Designing a minibinder against a LexA repressor DNA-binding domain

A tyrosine in a short N-terminal helix marks the site on the target, a LexA repressor DNA-binding domain-containing protein from Bacillaceae. All structures and binding effects reported here were computed, and none were measured.

Target sequence: MHNYLLTKAQKRVLNEIALYIEEKNYPPAIRGICERLNLASSSTVKGHLDSLKEKGYLTWKEGKPRTLRMLISIEKKQK

Starting binder, 79 residues: SSLVREVYDILKKNPLIASEGFVLEKDKNGNEVPVIDEEMAHDLSLEFKKMLKLSEKTARAATRKALKIILAEYKAARQ

Folding the sequences together gives this model.
């Protein structure tokens, strides 16, 4: 259980990625996530992505844009 | 009660689902500690309401009690 626990910010990031992929049919780049969450810093988003990858929710290929993939299904929330 | 035990047993068998009921929040010292995610706990209670044919009030109470027990066990195991 502990390995799956997320912060509120991490839950928001993961949910927005899921919504983006469902809407666009391709994964976001980091800037796309920043824009959707109204976050100024891409390094903040990258830190969340690194944590999500370590926890097993996401994977990607370093240096290759739009290669982000979801590894664990979540319920998407649109509000 | 046996209802709380039944909900608890289901959550223990499904650790990814159970983990959605918690969120990491920072305490006064900046440590990330798990607390009940109230929005997701409500969503879980509605699923248990349907599954176990309960009133909404009963499902909410049983789900919240089961999550509290799991949280307490989690905290005890990390000592």
């Amino acid at each position: 259980m502990h390995n799956y626990l997320l912060t509120k910010a991490q839950k928001r990031v993961l949910n927005e990625i899921a919504l983006y992929i469902e809407e666009k049919n391709y994964p976001p780049a980091i800037r796309g996530i920043c824009e959707r969450l109204n976050l100024a810093s891409s390094s903040t988003v990258k830190g969340h992505l690194d944590s999500l990858k370590e926890k097993g929710y996401l994977t990607w290929k370093e240096g290759k844009p739009r290669t982000l993939r979801m590894l664990i299904s979540i319920e998407k929330k649109q509000k | 009660s046996s209802l709380v035990r039944e909900v608890y047993d289901i959550l223990k068998k499904n650790p990814l689902i159970a983990s959605e009921g918690f969120v990491l929040e920072k305490d006064k010292n900046g440590n990330e500690v798990p607390v009940i995610d109230e929005e997701m706990a409500h969503d879980l209670s509605l699923e248990f309401k349907k599954m176990l044919k309960l009133s909404e009030k009963t499902a909410r109470a049983a789900t919240r009690k089961a999550l509290k027990i799991i949280l307490a066990e989690y905290k005890a195991a990390r000592q």

Each candidate was built on the best design so far and compared with it. Mutations always refer to the binder.

The first candidate was I70->V + Y74->D, in helix 4. I70 lay against target M1, and Y74 against target M1, H2 and L5. Introduced into the starting design, the pair produced a loss in predicted binding. No reliable pose emerged. Both side chains were shorter, which may have left the target's N terminus poorly covered.

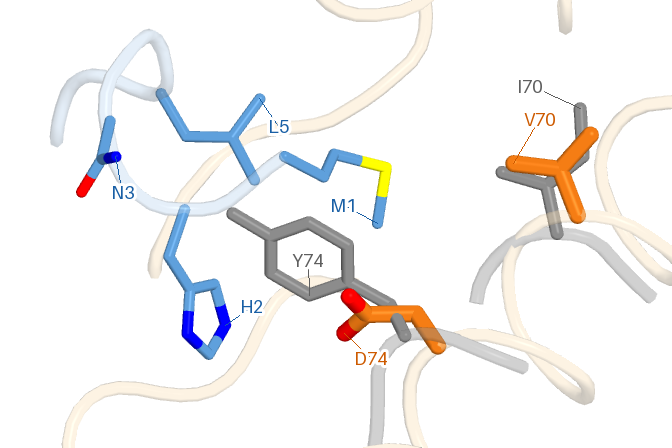
I70->V + Y74->D near target M1, H2 and L5, with old side chains gray, new ones orange and target residues blue. Throughout, dashed lines are the polar contacts of just the one model drawn; the text follows the consensus of the predictions, so the two can differ.

Next came F22->Y + E39->D. F22, in strand 1, packed against target M1 and L5, and its backbone hydrogen-bonded to target K11; E39, in helix 3, had no stable partner. Adding the pair made predicted binding weaker. The pose was uncertain. A hydroxyl might sit badly among those nonpolar side chains, though the mutations were not separated.

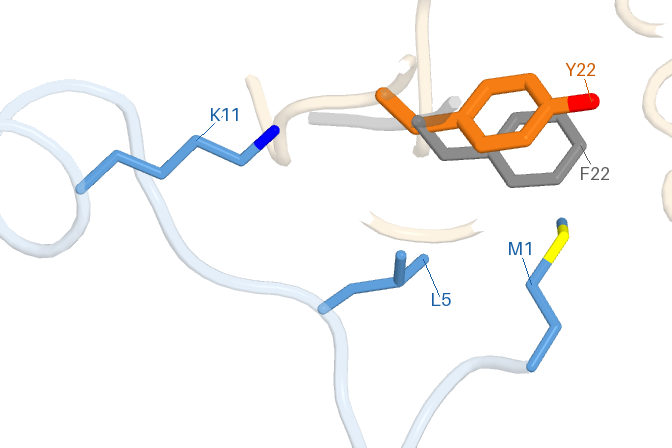
F22->Y near target M1, L5 and K11.

In S19->A + Y74->E, the helix 2 serine had touched target Y4, and the tyrosine target M1, H2 and L5. With these mutations, the target was predicted to be held more tightly. A19 and binder P15 both gained contact with target M1, while E74 kept the tyrosine's partners. Alanine plausibly suited this nonpolar patch, and glutamate was apparently long enough to replace the ring. Both were carried forward, with the credit unresolved.

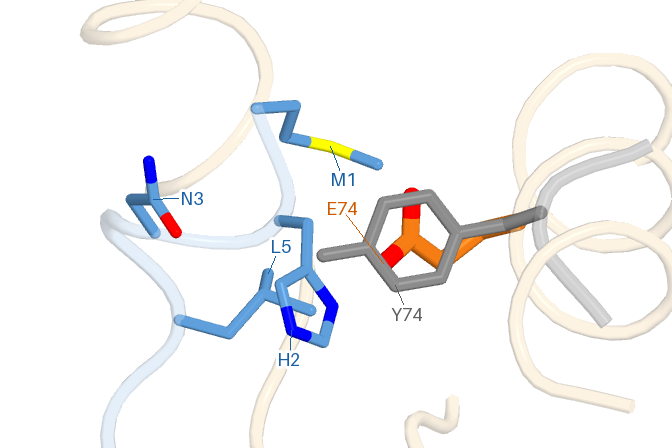
Y74->E near target M1, H2 and L5.

V35->K + R78->M changed a strand 2 valine with no lasting target contact and a helix 4 arginine that grazed target H2 and L5. This pair left predicted binding about as it was. M78 packed against target H2, whose backbone gained a hydrogen bond from binder E74, but V23 lost target K11 and E74 lost target L5. Gains and losses may have cancelled, and the pair was not kept.

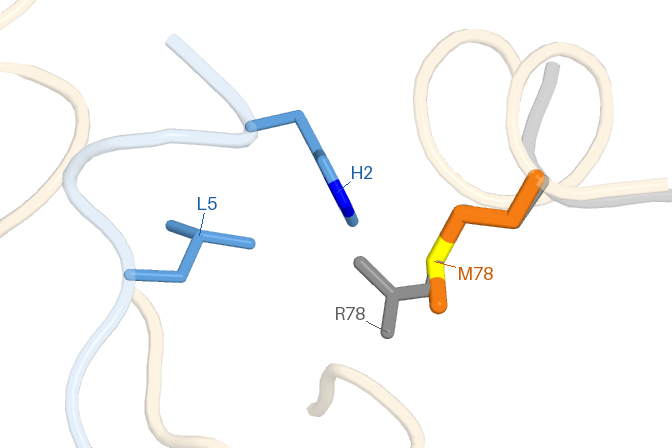
R78->M near target H2 and L5.

R78->S replaced the same arginine, at the fringe of target H2 and L5. The modelled interaction suffered. Serine made no persistent contact, and binder E74 again lost target L5. Since methionine had been tolerated, length probably mattered more than charge here.

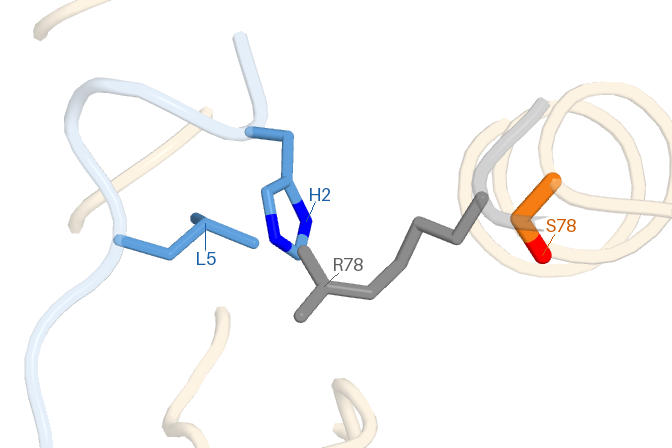
R78->S near target H2 and L5.

E39->D was then tried alone, on a glutamate that now brushed target K77. It had essentially no effect on predicted binding. Aspartate lost that faint contact and was not retained. This pointed to F22->Y as the likelier cause of the earlier loss, although the background had changed.

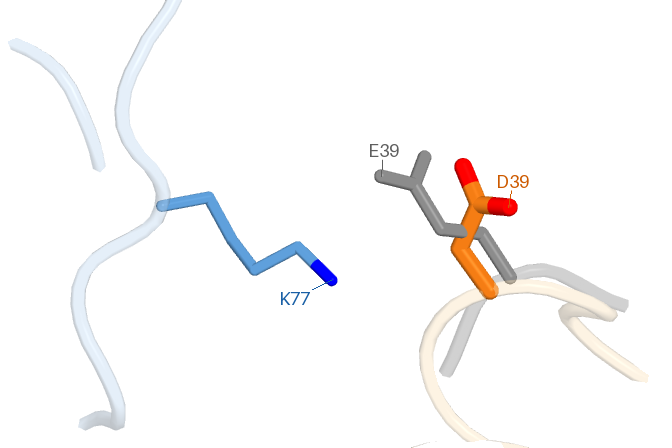
E39->D near target K77.

L16->I + V23->A altered a helix 2 leucine lying on target Y4, Y57 and I72 and a strand 1 valine lying on target T7, K8 and K11. The pair produced no net change in computed binding and was not kept. I16 retained target Y4 and I72, and A23 only target K8. The lost contacts were apparently dispensable.

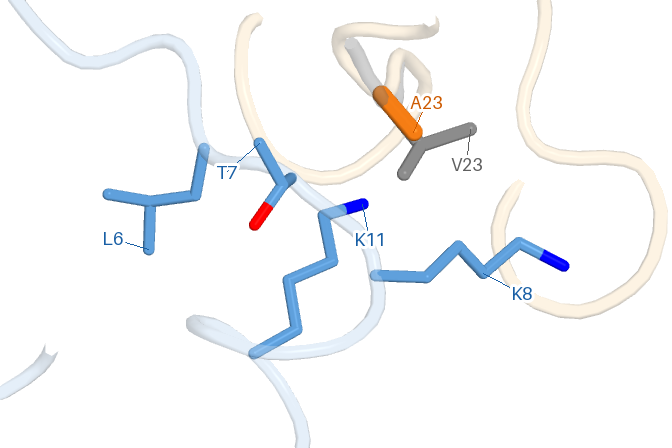
V23->A near target T7, K8 and K11.

E47->R reversed the charge of a helix 3 residue with no regular target partner. Adding it made predicted binding tighter. R47 just reached target E75, while binder I70 lost its packing against target M1. So light a contact explained little, but a positive charge near a target glutamate may have helped. R47 was carried forward.

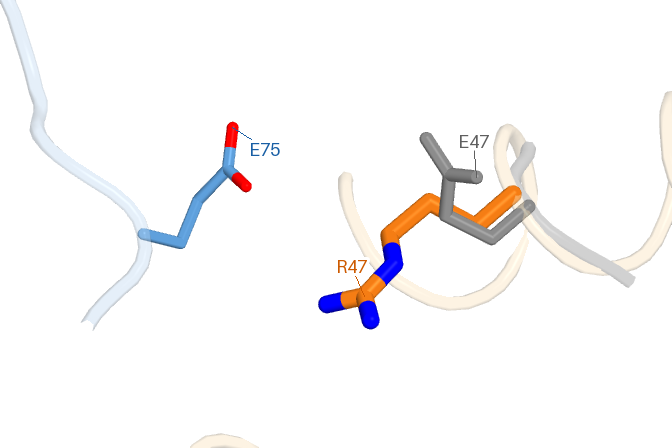
E47->R near target E75.

F22->W + L24->P changed strand 1. F22 touched target M1, L5 and K11; L24 lay along target L5, L6 and T7, with a main-chain hydrogen bond to L6. With this pair, the target was predicted to be held far more weakly. No dependable pose was found. Proline lacks the amide hydrogen used in strand pairing, and tryptophan may have been too bulky; either could have been responsible.

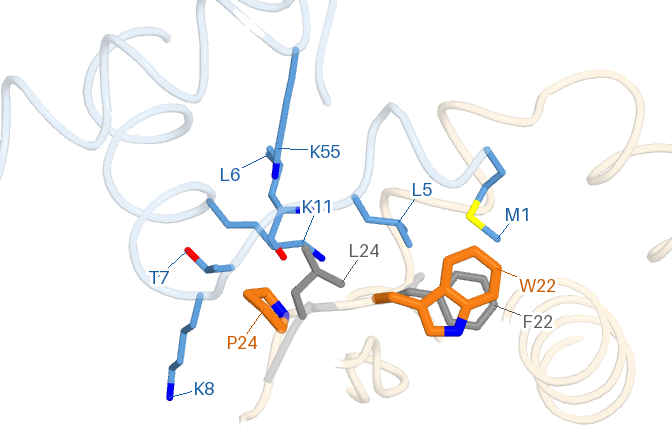
F22->W + L24->P, overlaid on the earlier design's pose, near target M1, L5, L6, T7 and K11.

In P15->A + E32->K, the helix 2 proline had rested on target M1 and Y4, and the strand 2 glutamate had skimmed target T7. The pair weakened predicted binding. A15 kept both partners and K32 packed against target T7. Elsewhere, binder I70 regained target M1, but M40 lost target K77 and E20 came close to target E75. Repulsion between those glutamates may have contributed.

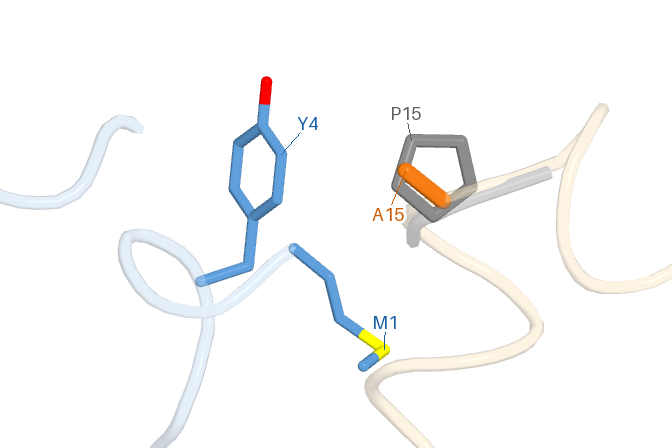
P15->A near target M1 and Y4.

A18->N + E32->R replaced residues in faint contact with target M1 and T7, respectively. The predicted interaction suffered greatly. Without a trustworthy pose, contacts offered no explanation. Both candidates with a positive residue at binder position 32 had lost ground, possibly because target K8 and K11 lay nearby, but each carried a second mutation.

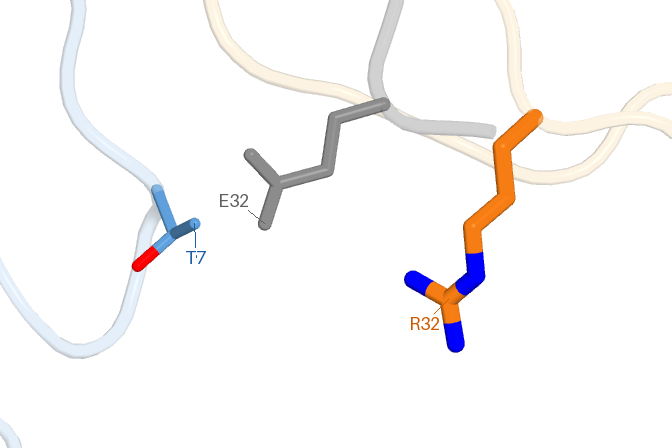
E32->R, overlaid on the earlier design's pose, near target T7.

L16->K + K68->E changed the leucine on target Y4 and I72 and a helix 4 lysine with no steady target contact. Together they impaired modelled binding. K16 kept both partners and binder I70 regained target M1, but P34 lost target L5. A charge was probably unwelcome on the nonpolar patch.

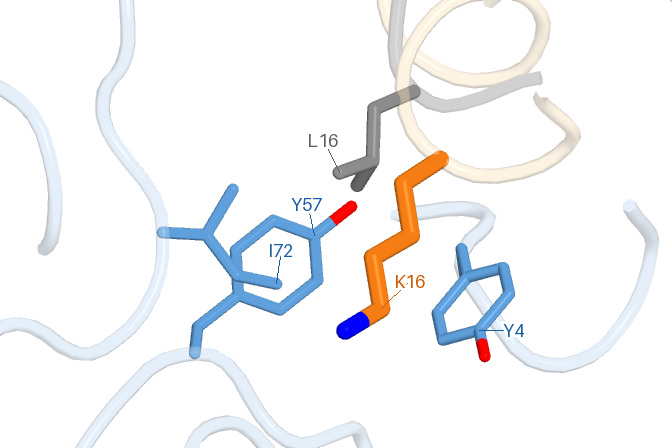
L16->K near target Y4, Y57 and I72.

L16->K alone replaced that same leucine on target Y4 and I72. It produced a loss in predicted binding. Lysine touched only target Y4, and binder E39 and M40 lost target K77, including the salt bridge from E39, although I70 regained target M1. The lysine was thus enough to cause a loss, consistent with a preference for hydrophobic side chains here.

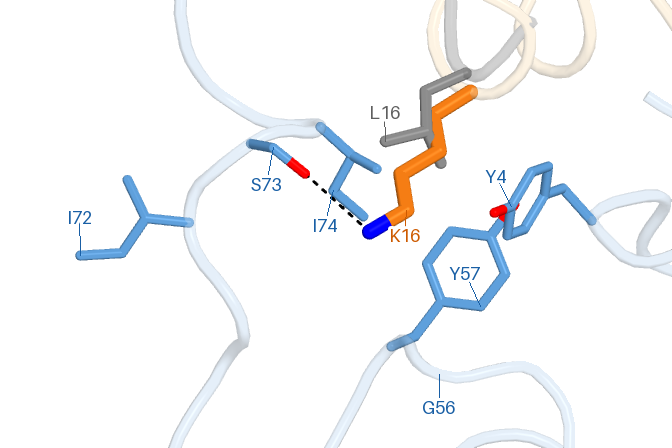
L16->K near target Y4, Y57 and I72.

L24->E replaced the leucine running along target L5, L6 and T7. Adding it made computed binding weaker. Glutamate preserved those contacts and the main-chain bond to target L6, but binder P34 lost target L5. Partly burying a carboxylate beside leucines was the likely cost.

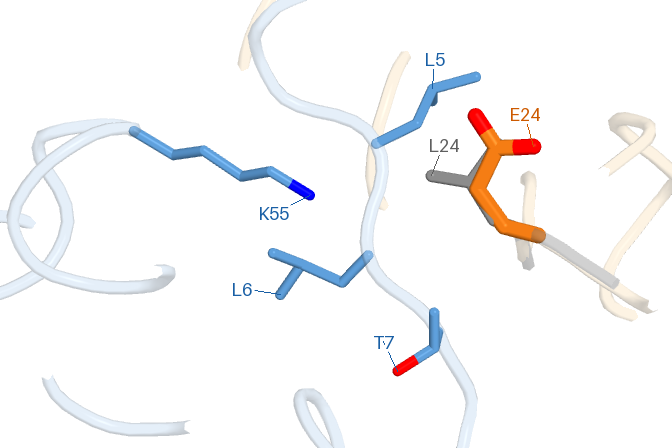
L24->E near target L5, L6 and T7.

In E20->W + I70->W, the helix 2 glutamate had hydrogen-bonded to target K11 through its backbone, and the isoleucine had grazed target M1. With both tryptophans, the target was predicted to be held much more weakly. W20 kept the bond and packed against target K11, L14, I72 and I74, while W70 lay on target M1. Binder L16 gained target Y57, and P15 lost target M1. The added contacts did not explain the loss; one or both rings may have crowded the interface.

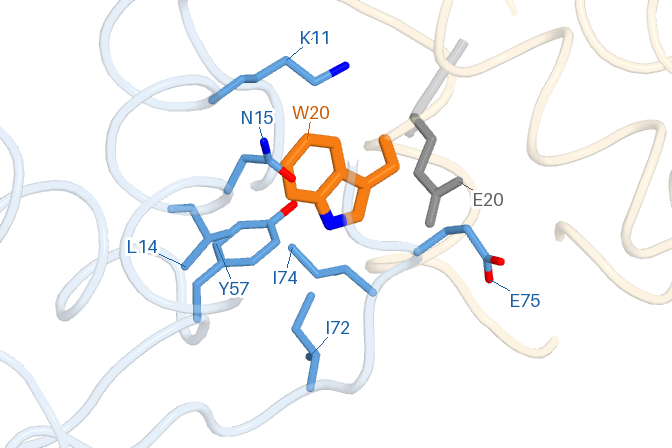
E20->W near target K11, L14, I72 and I74.

E20->L + M40->G changed that same glutamate, bonded to target K11, and a helix 3 methionine lying on target E75 and K77. The pair strengthened predicted binding. L20 kept the backbone bond and packed against target Y57, while G40 lightly touched target K11. Binder L16 gained packing with target G56 and Y57 and a backbone hydrogen bond to Y57, although E39 and D43 lost their salt bridges to target K77. Better nonpolar packing by helix 2, perhaps with room freed by glycine, was a plausible cause. Both mutations were carried forward, neither having been tried alone.

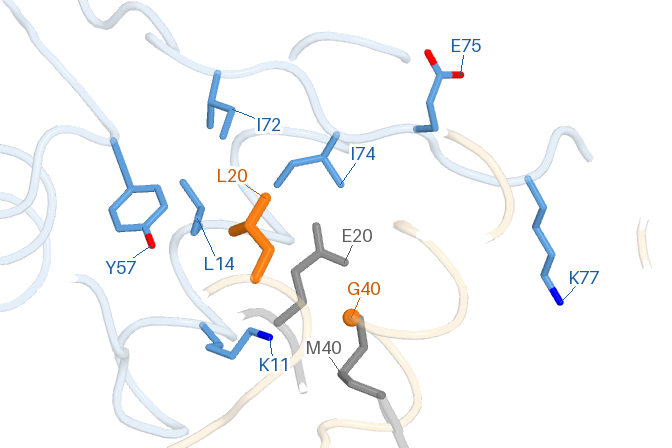
E20->L + M40->G near target K11, Y57, E75 and K77.

A18->I + E25->Y replaced a helix 2 alanine at the edge of target M1 and a strand 1 glutamate salt-bridged to target K8. The modelled interaction suffered badly. Y25 found no stable partner, and I18 only brushed target Y4. Binder P15, L20 and D37 lost packing with target M1, Y57 and K11, respectively. The missing salt bridge, a helix displaced by isoleucine, or both could have been the cause.

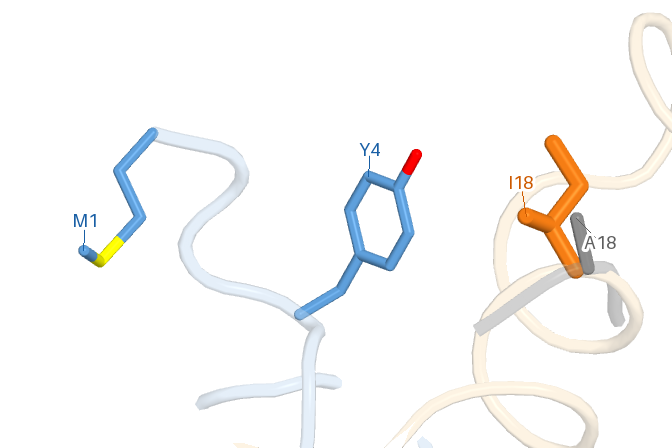
A18->I near target M1 and Y4.

The best design overall carried S19->A + E20->L + M40->G + E47->R + Y74->E. It had a confidently modelled interface and was predicted to bind far better than the starting design.

Final binder: SSLVREVYDILKKNPLIAALGFVLEKDKNGNEVPVIDEEGAHDLSLRFKKMLKLSEKTARAATRKALKIILAEEKAARQ

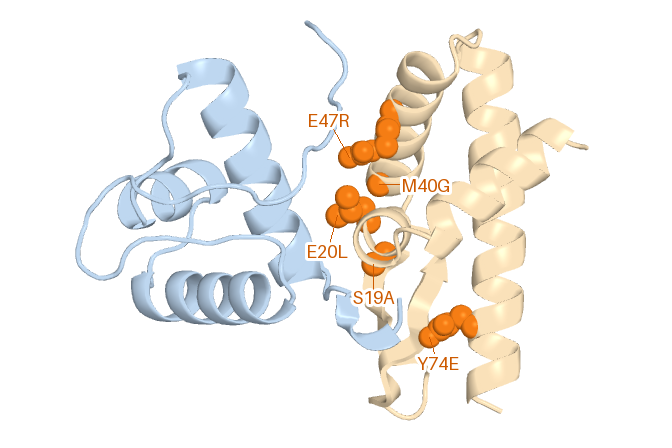
The final complex, with the target pale blue, the binder pale orange and side chains that differ from the start as orange spheres.

The predictions favored a nonpolar face on helix 2, with binder P15, L16, A19 and L20 covering target M1, Y4, L5, Y57 and I72. In strand 1 they favored F22 against target M1 and L5, and a hydrophobic L24 with its backbone bonded to target L6. Binder I70 and E74 also covered target M1, and a long side chain appeared preferable at position 78.

Around this core, the favored design matched the target's charges. Binder E25 paired with target K8, D37 with target K11, E39 and D43 with target K76, and K50 with target E75. Binder R47 hydrogen-bonded to target S73, and L46 packed along target E75 to K77.

The predictions argued against lysine at binder position 16, glutamate at 24 and serine at 78, each tried alone. On weaker evidence from paired mutations, they also disfavored proline at 24, larger rings at 22, larger residues at 18, positive charge at 32, loss of the acid at 25, tryptophans at 20 and 70, and shortening 70 and 74 together.